# Interface mutations in a minibinder against Mycobacterium bovis LprP

The binder covered one face of a β-sheet and its flanking loops on LprP, an uncharacterized lipoprotein of Mycobacterium bovis. This surface combined exposed leucine, phenylalanine and valine side chains with polar patches and a loop whose backbone was free to pair with a strand.

Target sequence: CIKPNTFDPYANPGRGELDRRQKIVNGRPDLETVQQQLANLDATIRAMIAKYSPQTRFSTGVTVSHLTNGCNDPFTRTIGRQEASELFFGRPAPTPQQWLQIVTELAPVFKAAGFRPNNSVPGDPPQPLGAPNYSQIRDDGVTINLVNGDNRGPLGYSYNTGCHLPAAWRTAPPPLNMRPANDPDVHYPYLYGSPGGRTRDAY

Starting minibinder, 87 residues: MTDEELLARYGRAFEQLADAAIAKALRRAGRPPDMRVRSYAAFKATDDPGLVDMLVQIQTPDGSISILPAFVVPVADAERRYEELLQ

All structures and all shifts in binding described here came from computation, and none from experiment. Each mutant was made from, and compared with, the best design at that point, called the parent. Mutations always refer to the binder.

## 1. A41L and Q59R

With A41L and Q59R in place, the target was predicted to be engaged worse than by the parent. In the binder's first strand, L41 kept the backbone pairing with target V64 but lost a hydrogen bond to target S65. In the second strand, Q59 had hydrogen-bonded to target N72, Q82 and the D73 backbone, and arginine kept only the first of these bonds. Its side chain cannot accept hydrogen bonds as glutamine does, which may have mattered, although neither mutation was tested alone.

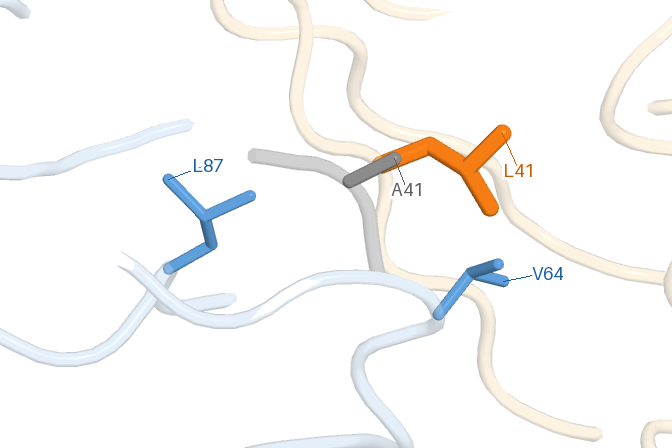
A41L beside target V64 and L87, with the old side chain in gray, the new one in orange and target residues in blue. Here and below, any dashes link polar atoms that lie close in one sampled model; a bond that most other predictions lack is treated as absent in the text.

## 2. R38L and F43T

R38L and F43T rendered the binder more potent than the parent in predicted binding. Both lay in the first strand. Binder position 38 exchanged a hydrogen bond to target N72 for backbone pairing with target H66 and nonpolar contact with target L67. Position 43 left target V62 and V64 to rest against target F89. The whole binder shifted, so the gain may have reflected a reseated strand more than either side chain. This mutant became the parent.

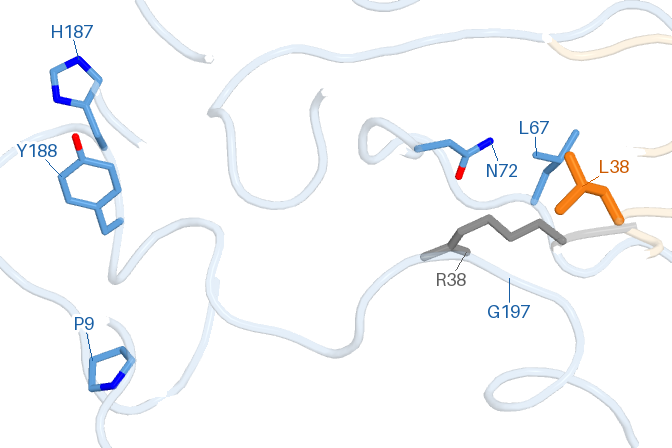
R38L with nearby target residues, including P9, L67 and N72.

## 3. S66H and A70P

Once the binder took on S66H and A70P, its computed engagement was slightly enhanced. In the third strand, binder S66 had hydrogen-bonded to target N145, whereas histidine only grazed the surface. Binder loop residue A70 had touched target P154, and proline also reached target V147 and G149. The wider packing and a stiffer loop may have outweighed the lost bond. Both mutations were carried forward.

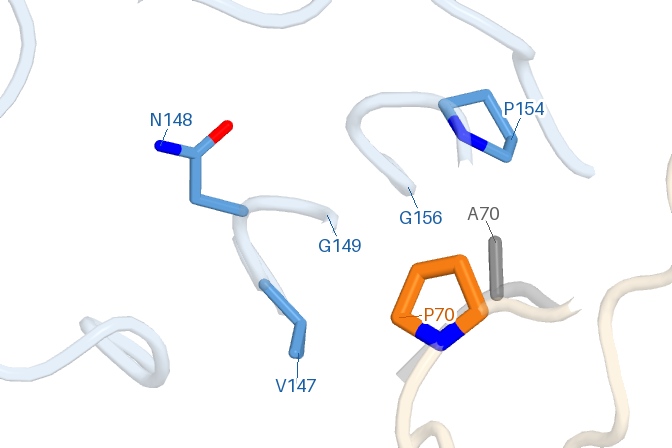
A70P near target V147, G149 and P154.

## 4. S39K, T60L and I67L

After S39K, T60L and I67L, the binder was predicted to hold the target more loosely than the parent did. Binder S39 had touched only target S65, while lysine added target T63 and L87 and a hydrogen bond to the target S85 backbone. Binder L60 stayed against target P122, and binder L67 added target G156 to its contacts with N145 and V147. These local gains did not explain the decline, though a salt bridge from binder D47 to target R91 was lost elsewhere.

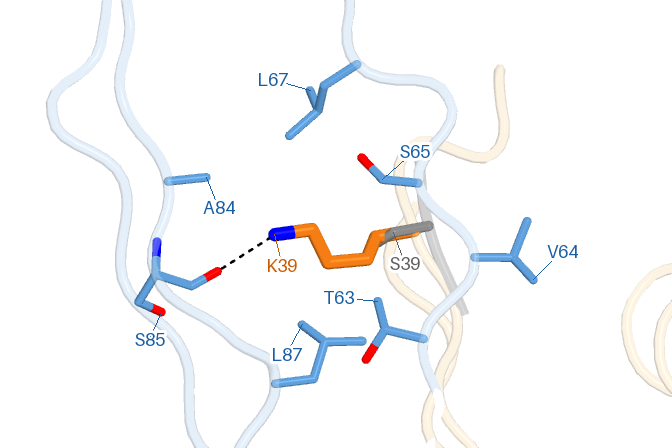
S39K among target T63, S65, S85 and L87.

## 5. A42F, I65R and H66S

With A42F, I65R and H66S, the modelled binder engaged the target about as well as the parent, which was retained. Binder F42 kept its backbone pairing with target V62 and added packing there. Binder R65 gained a hydrogen bond to target N72, and its backbone bond moved from target N118 to N145. Serine at binder position 66 was as peripheral as histidine. Contacts lost between the first helix and target V62 and V64 may have offset the additions.

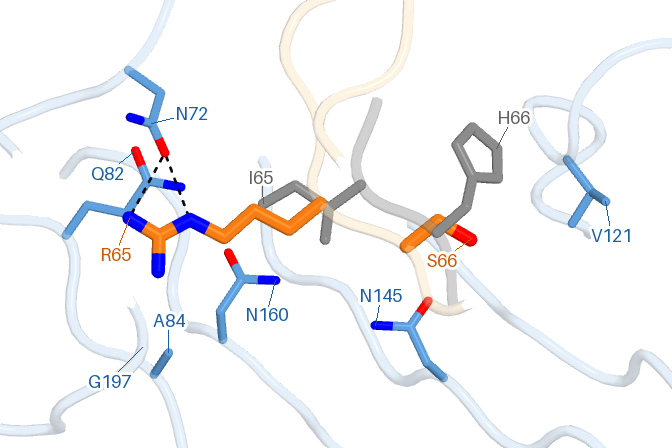
I65R and H66S with target N72, Q82, V121, N145 and N160.

## 6. S39K and I67L

S39K and I67L left the binder about as potent as the parent in predicted binding, and were not kept. Binder K39 again reached the target S85 backbone, and binder L67 again reached target G156. This mutant differed from mutant 4 only in retaining binder T60, which implicated T60L in that decline. Both side chains touched target P122, so the contacts did not show why threonine was preferred.

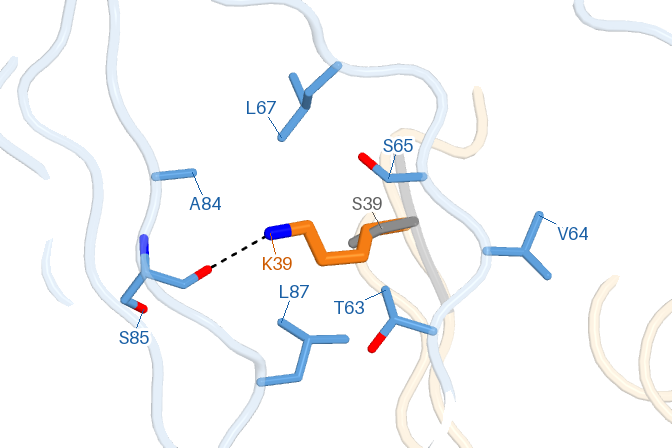
S39K beside target S65, S85 and L87.

## 7. R31L and S39K

When the binder took on R31L and S39K, its predicted engagement was impaired. Binder K39 made the same contacts as before. Binder loop residue R31 had lain against target V121, which the shorter leucine scarcely reached, and binder L7 lost target V62 and V64. Since K39 was tolerated in mutant 6, R31L was the likelier cause, though it was not isolated.

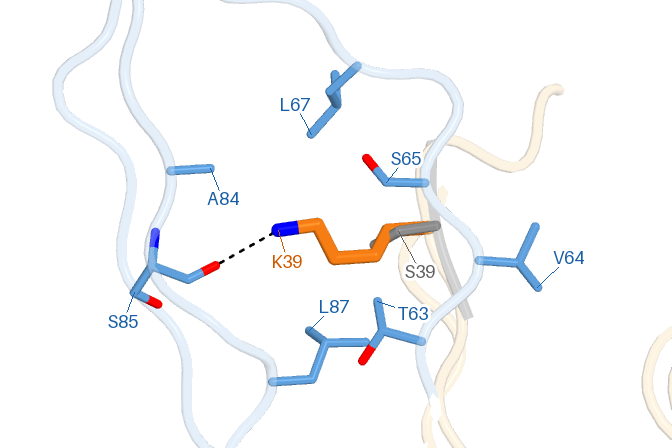
S39K and its target neighbours, including T63, V64 and S65.

## 8. S39R and T43V

After S39R and T43V, the binder was expected to hold on about as tightly as the parent, which stayed in place. Binder R39 extended well beyond the serine, hydrogen-bonding to target S158 and the S85 backbone. Binder V43 kept target F89 and added G61 and R91. Elsewhere, a salt bridge to target D124 formed and one to target R91 was lost. A longer reach at these two positions thus brought no evident net benefit.

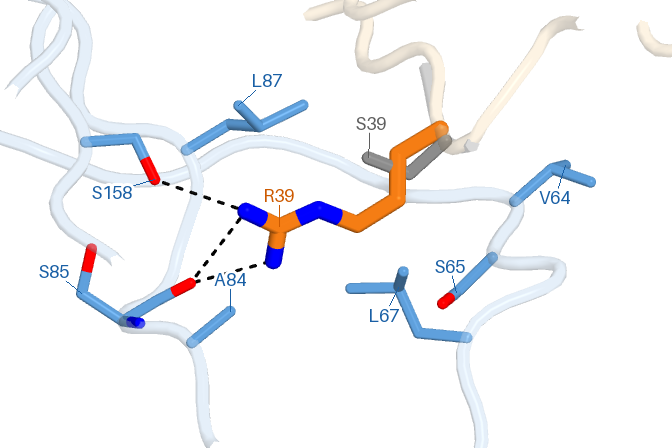
S39R with target S65, L67, S85, L87 and S158.

## 9. D3F, T43L and D53F

With D3F, T43L and D53F in place, computed engagement was far worse than the parent's. Binder F3 touched target V62 as aspartate had, and binder L43 contacted the same residues as valine in mutant 8. In the second strand, F53 retained packing against target F89, R91 and P154 but could not form aspartate's salt bridge to R91. The bridge from binder D47 also disappeared. Depriving target R91 of both acidic partners was a plausible cause, although three mutations came together.

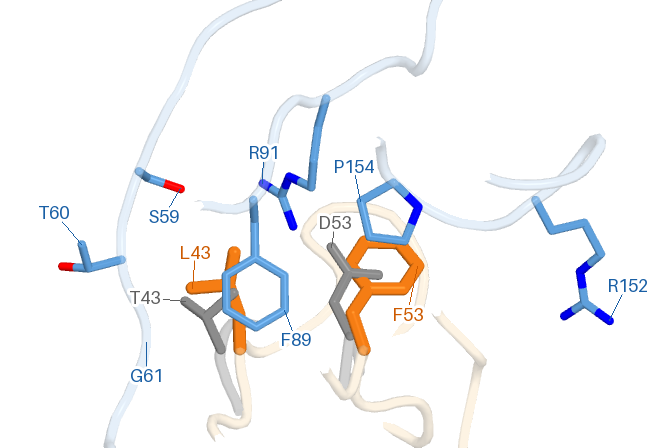
D53F and T43L near target G61, F89, R91 and P154.

## 10. Q57Y and G63K

Q57Y and G63K were predicted to make the binder less potent at binding than the parent. Binder Y57 stayed on target L87 and added target L67, but exchanged glutamine's hydrogen bond to target S158 for one to N160. Binder K63 formed a salt bridge with target D73, which glycine had hardly contacted. The bulky ring or the loss of glycine's backbone freedom may have cost more than these contacts returned.

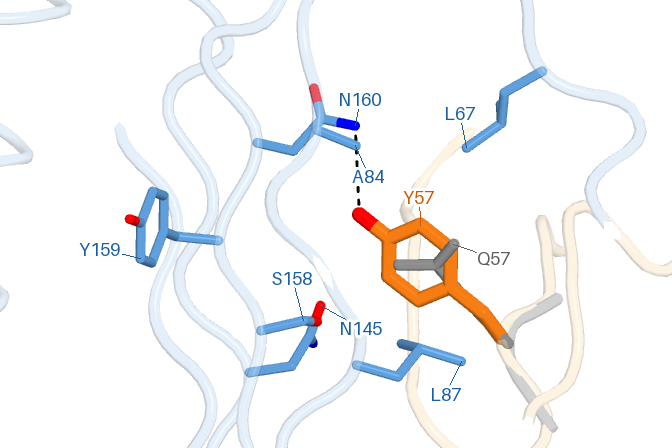
Q57Y among target L67, L87, S158 and N160.

## 11. L38Q, T43I and I67L

On taking up L38Q, T43I and I67L, the binder showed slightly enhanced predicted engagement. Its pose shifted, and binder Q38 left target H66 and L67 for N72. Binder I43 left target F89, paired with the target V62 backbone and packed against V62 and V64, a natural setting for a nonpolar, strand-favoring residue. Binder L67 added target G156 and Y157. No single mutation could be credited, and all three passed into the new parent.

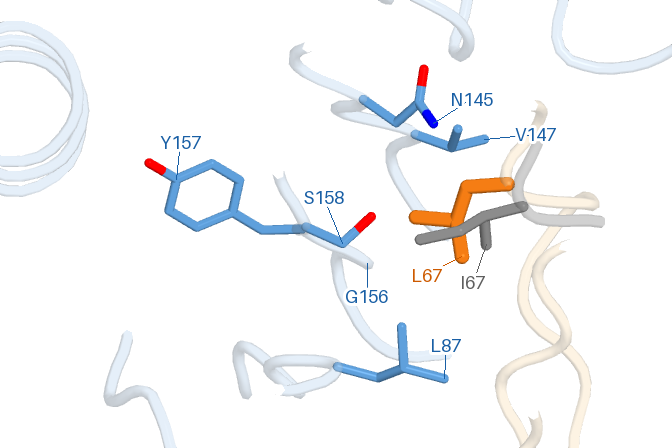
I67L against target N145, V147, G156 and Y157.

## 12. E15W and D53L

After E15W and D53L, the binder was predicted to hold the target far more loosely than the parent did. Binder E15 had rested on target V64, and binder D53 had formed the salt bridge to target R91. The mutant could not be placed reliably on the target, so its contacts were unknown. The result echoed mutant 9 in suggesting a need for the charge at position 53, though the tryptophan may have contributed.

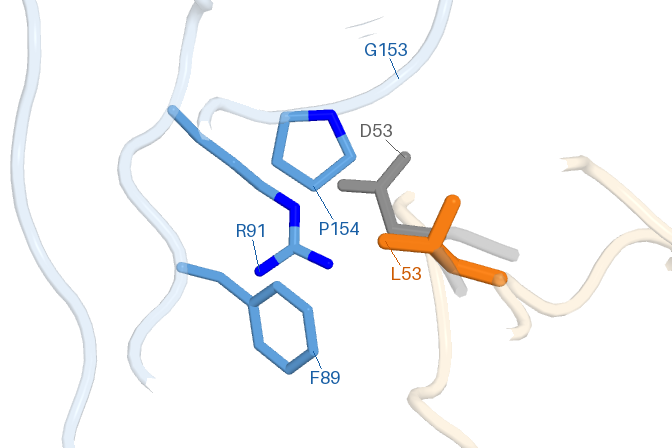
D53L with target F89, R91, G153 and P154.

## 13. M54F and L67I

M54F and L67I rendered the binder far less potent than the parent in computed binding. Binder position 54 only brushed target F89 before and after. Binder I67 traded target G156 for S158, the pose shifted, and the first helix lost contacts with target V64 and D124. Because earlier parents had tolerated I67, the larger phenylalanine was the stronger suspect, perhaps through disturbed packing within the binder.

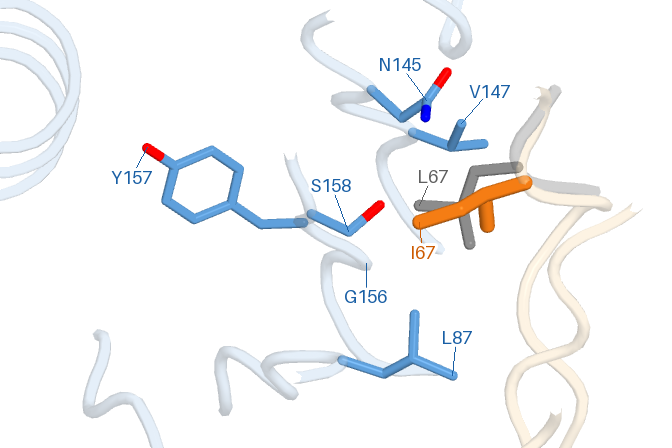
L67I beside target N145, V147, G156, Y157 and S158.

## 14. E15D and H66N

When the binder acquired E15D and H66N, its predicted engagement was roughly preserved. The shorter binder D15 all but lost target V64. Binder H66 had hydrogen-bonded to the target N119 backbone, whereas asparagine bonded to target N118 and the V121 backbone. The effects may have been small or may have cancelled, and the parent was unchanged.

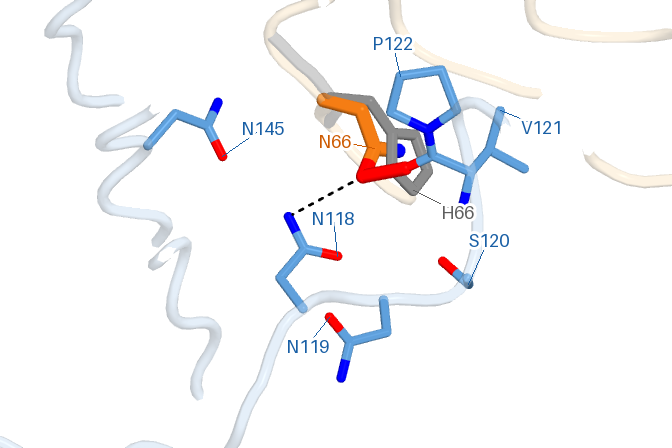
H66N alongside target N118, N119, S120, V121 and P122.

## 15. Y40F and P70Q

After Y40F and P70Q, the modelled binder held on about as tightly as the parent. Binder F40 kept target T63, L67 and L87 and added E86, suggesting that the ring mattered more than the hydroxyl. Binder Q70 gave up proline's contacts with target V147 and P154 and found no lasting replacement. Neither mutation was kept.

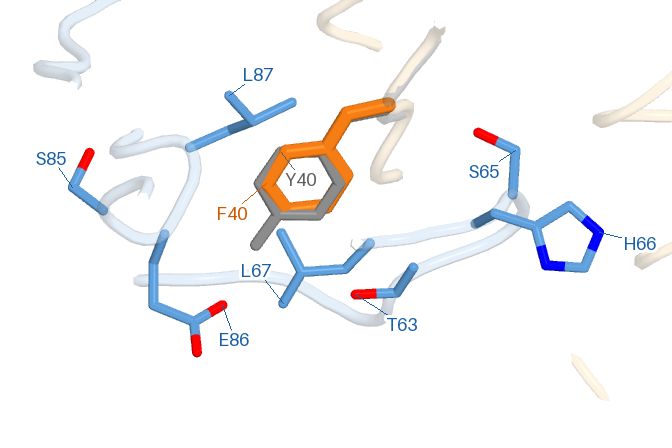
Y40F among target T63, L67, E86 and L87.

## The best design and the preferences of LprP

Mutant 11 was the best overall, with far better predicted binding than the start. It differed from the start by R38Q, F43I, S66H, I67L and A70P.

Final sequence: MTDEELLARYGRAFEQLADAAIAKALRRAGRPPDMRVQSYAAIKATDDPGLVDMLVQIQTPDGSIHLLPPFVVPVADAERRYEELLQ

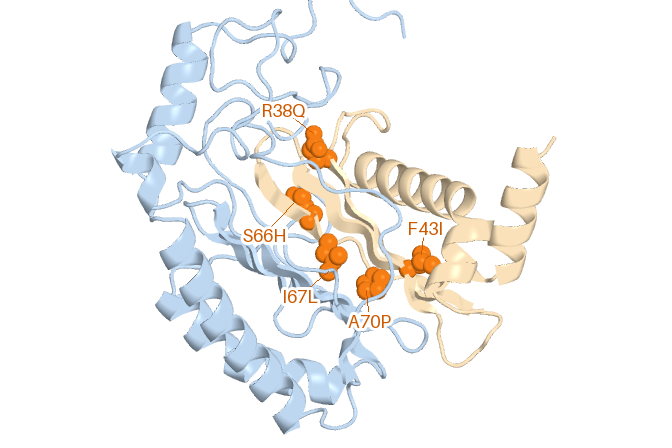
The final complex, with the target in pale blue, the binder in pale orange and side chains that differ from the start as orange spheres.

The predictions favored a binder strand that paired with the backbone of target V62 and V64, as positions 43 and 41 did in the best design, with I43 and the first helix covering both valines. An aromatic ring at binder position 40, together with A42 and L55, covered the nonpolar patch around target L87 and F89. Binder L67 and P70 extended the packing to target V147, although neither appeared indispensable.

At the polar patches, the favored design kept an acidic residue at binder position 53 facing target R91, and glutamines at 57 and 59 bonding to target S158, N72 and Q82. Binder positions 39 and 66 accepted several polar side chains. The predictions argued most strongly against designs with a nonpolar residue at 53 or phenylalanine at 54. They also disfavored those with leucine at 31 or 60, A41L with Q59R, or Q57Y with G63K. Most of these preferences were inferred from combined mutations, and extra contacts alone were a poor guide to predicted binding.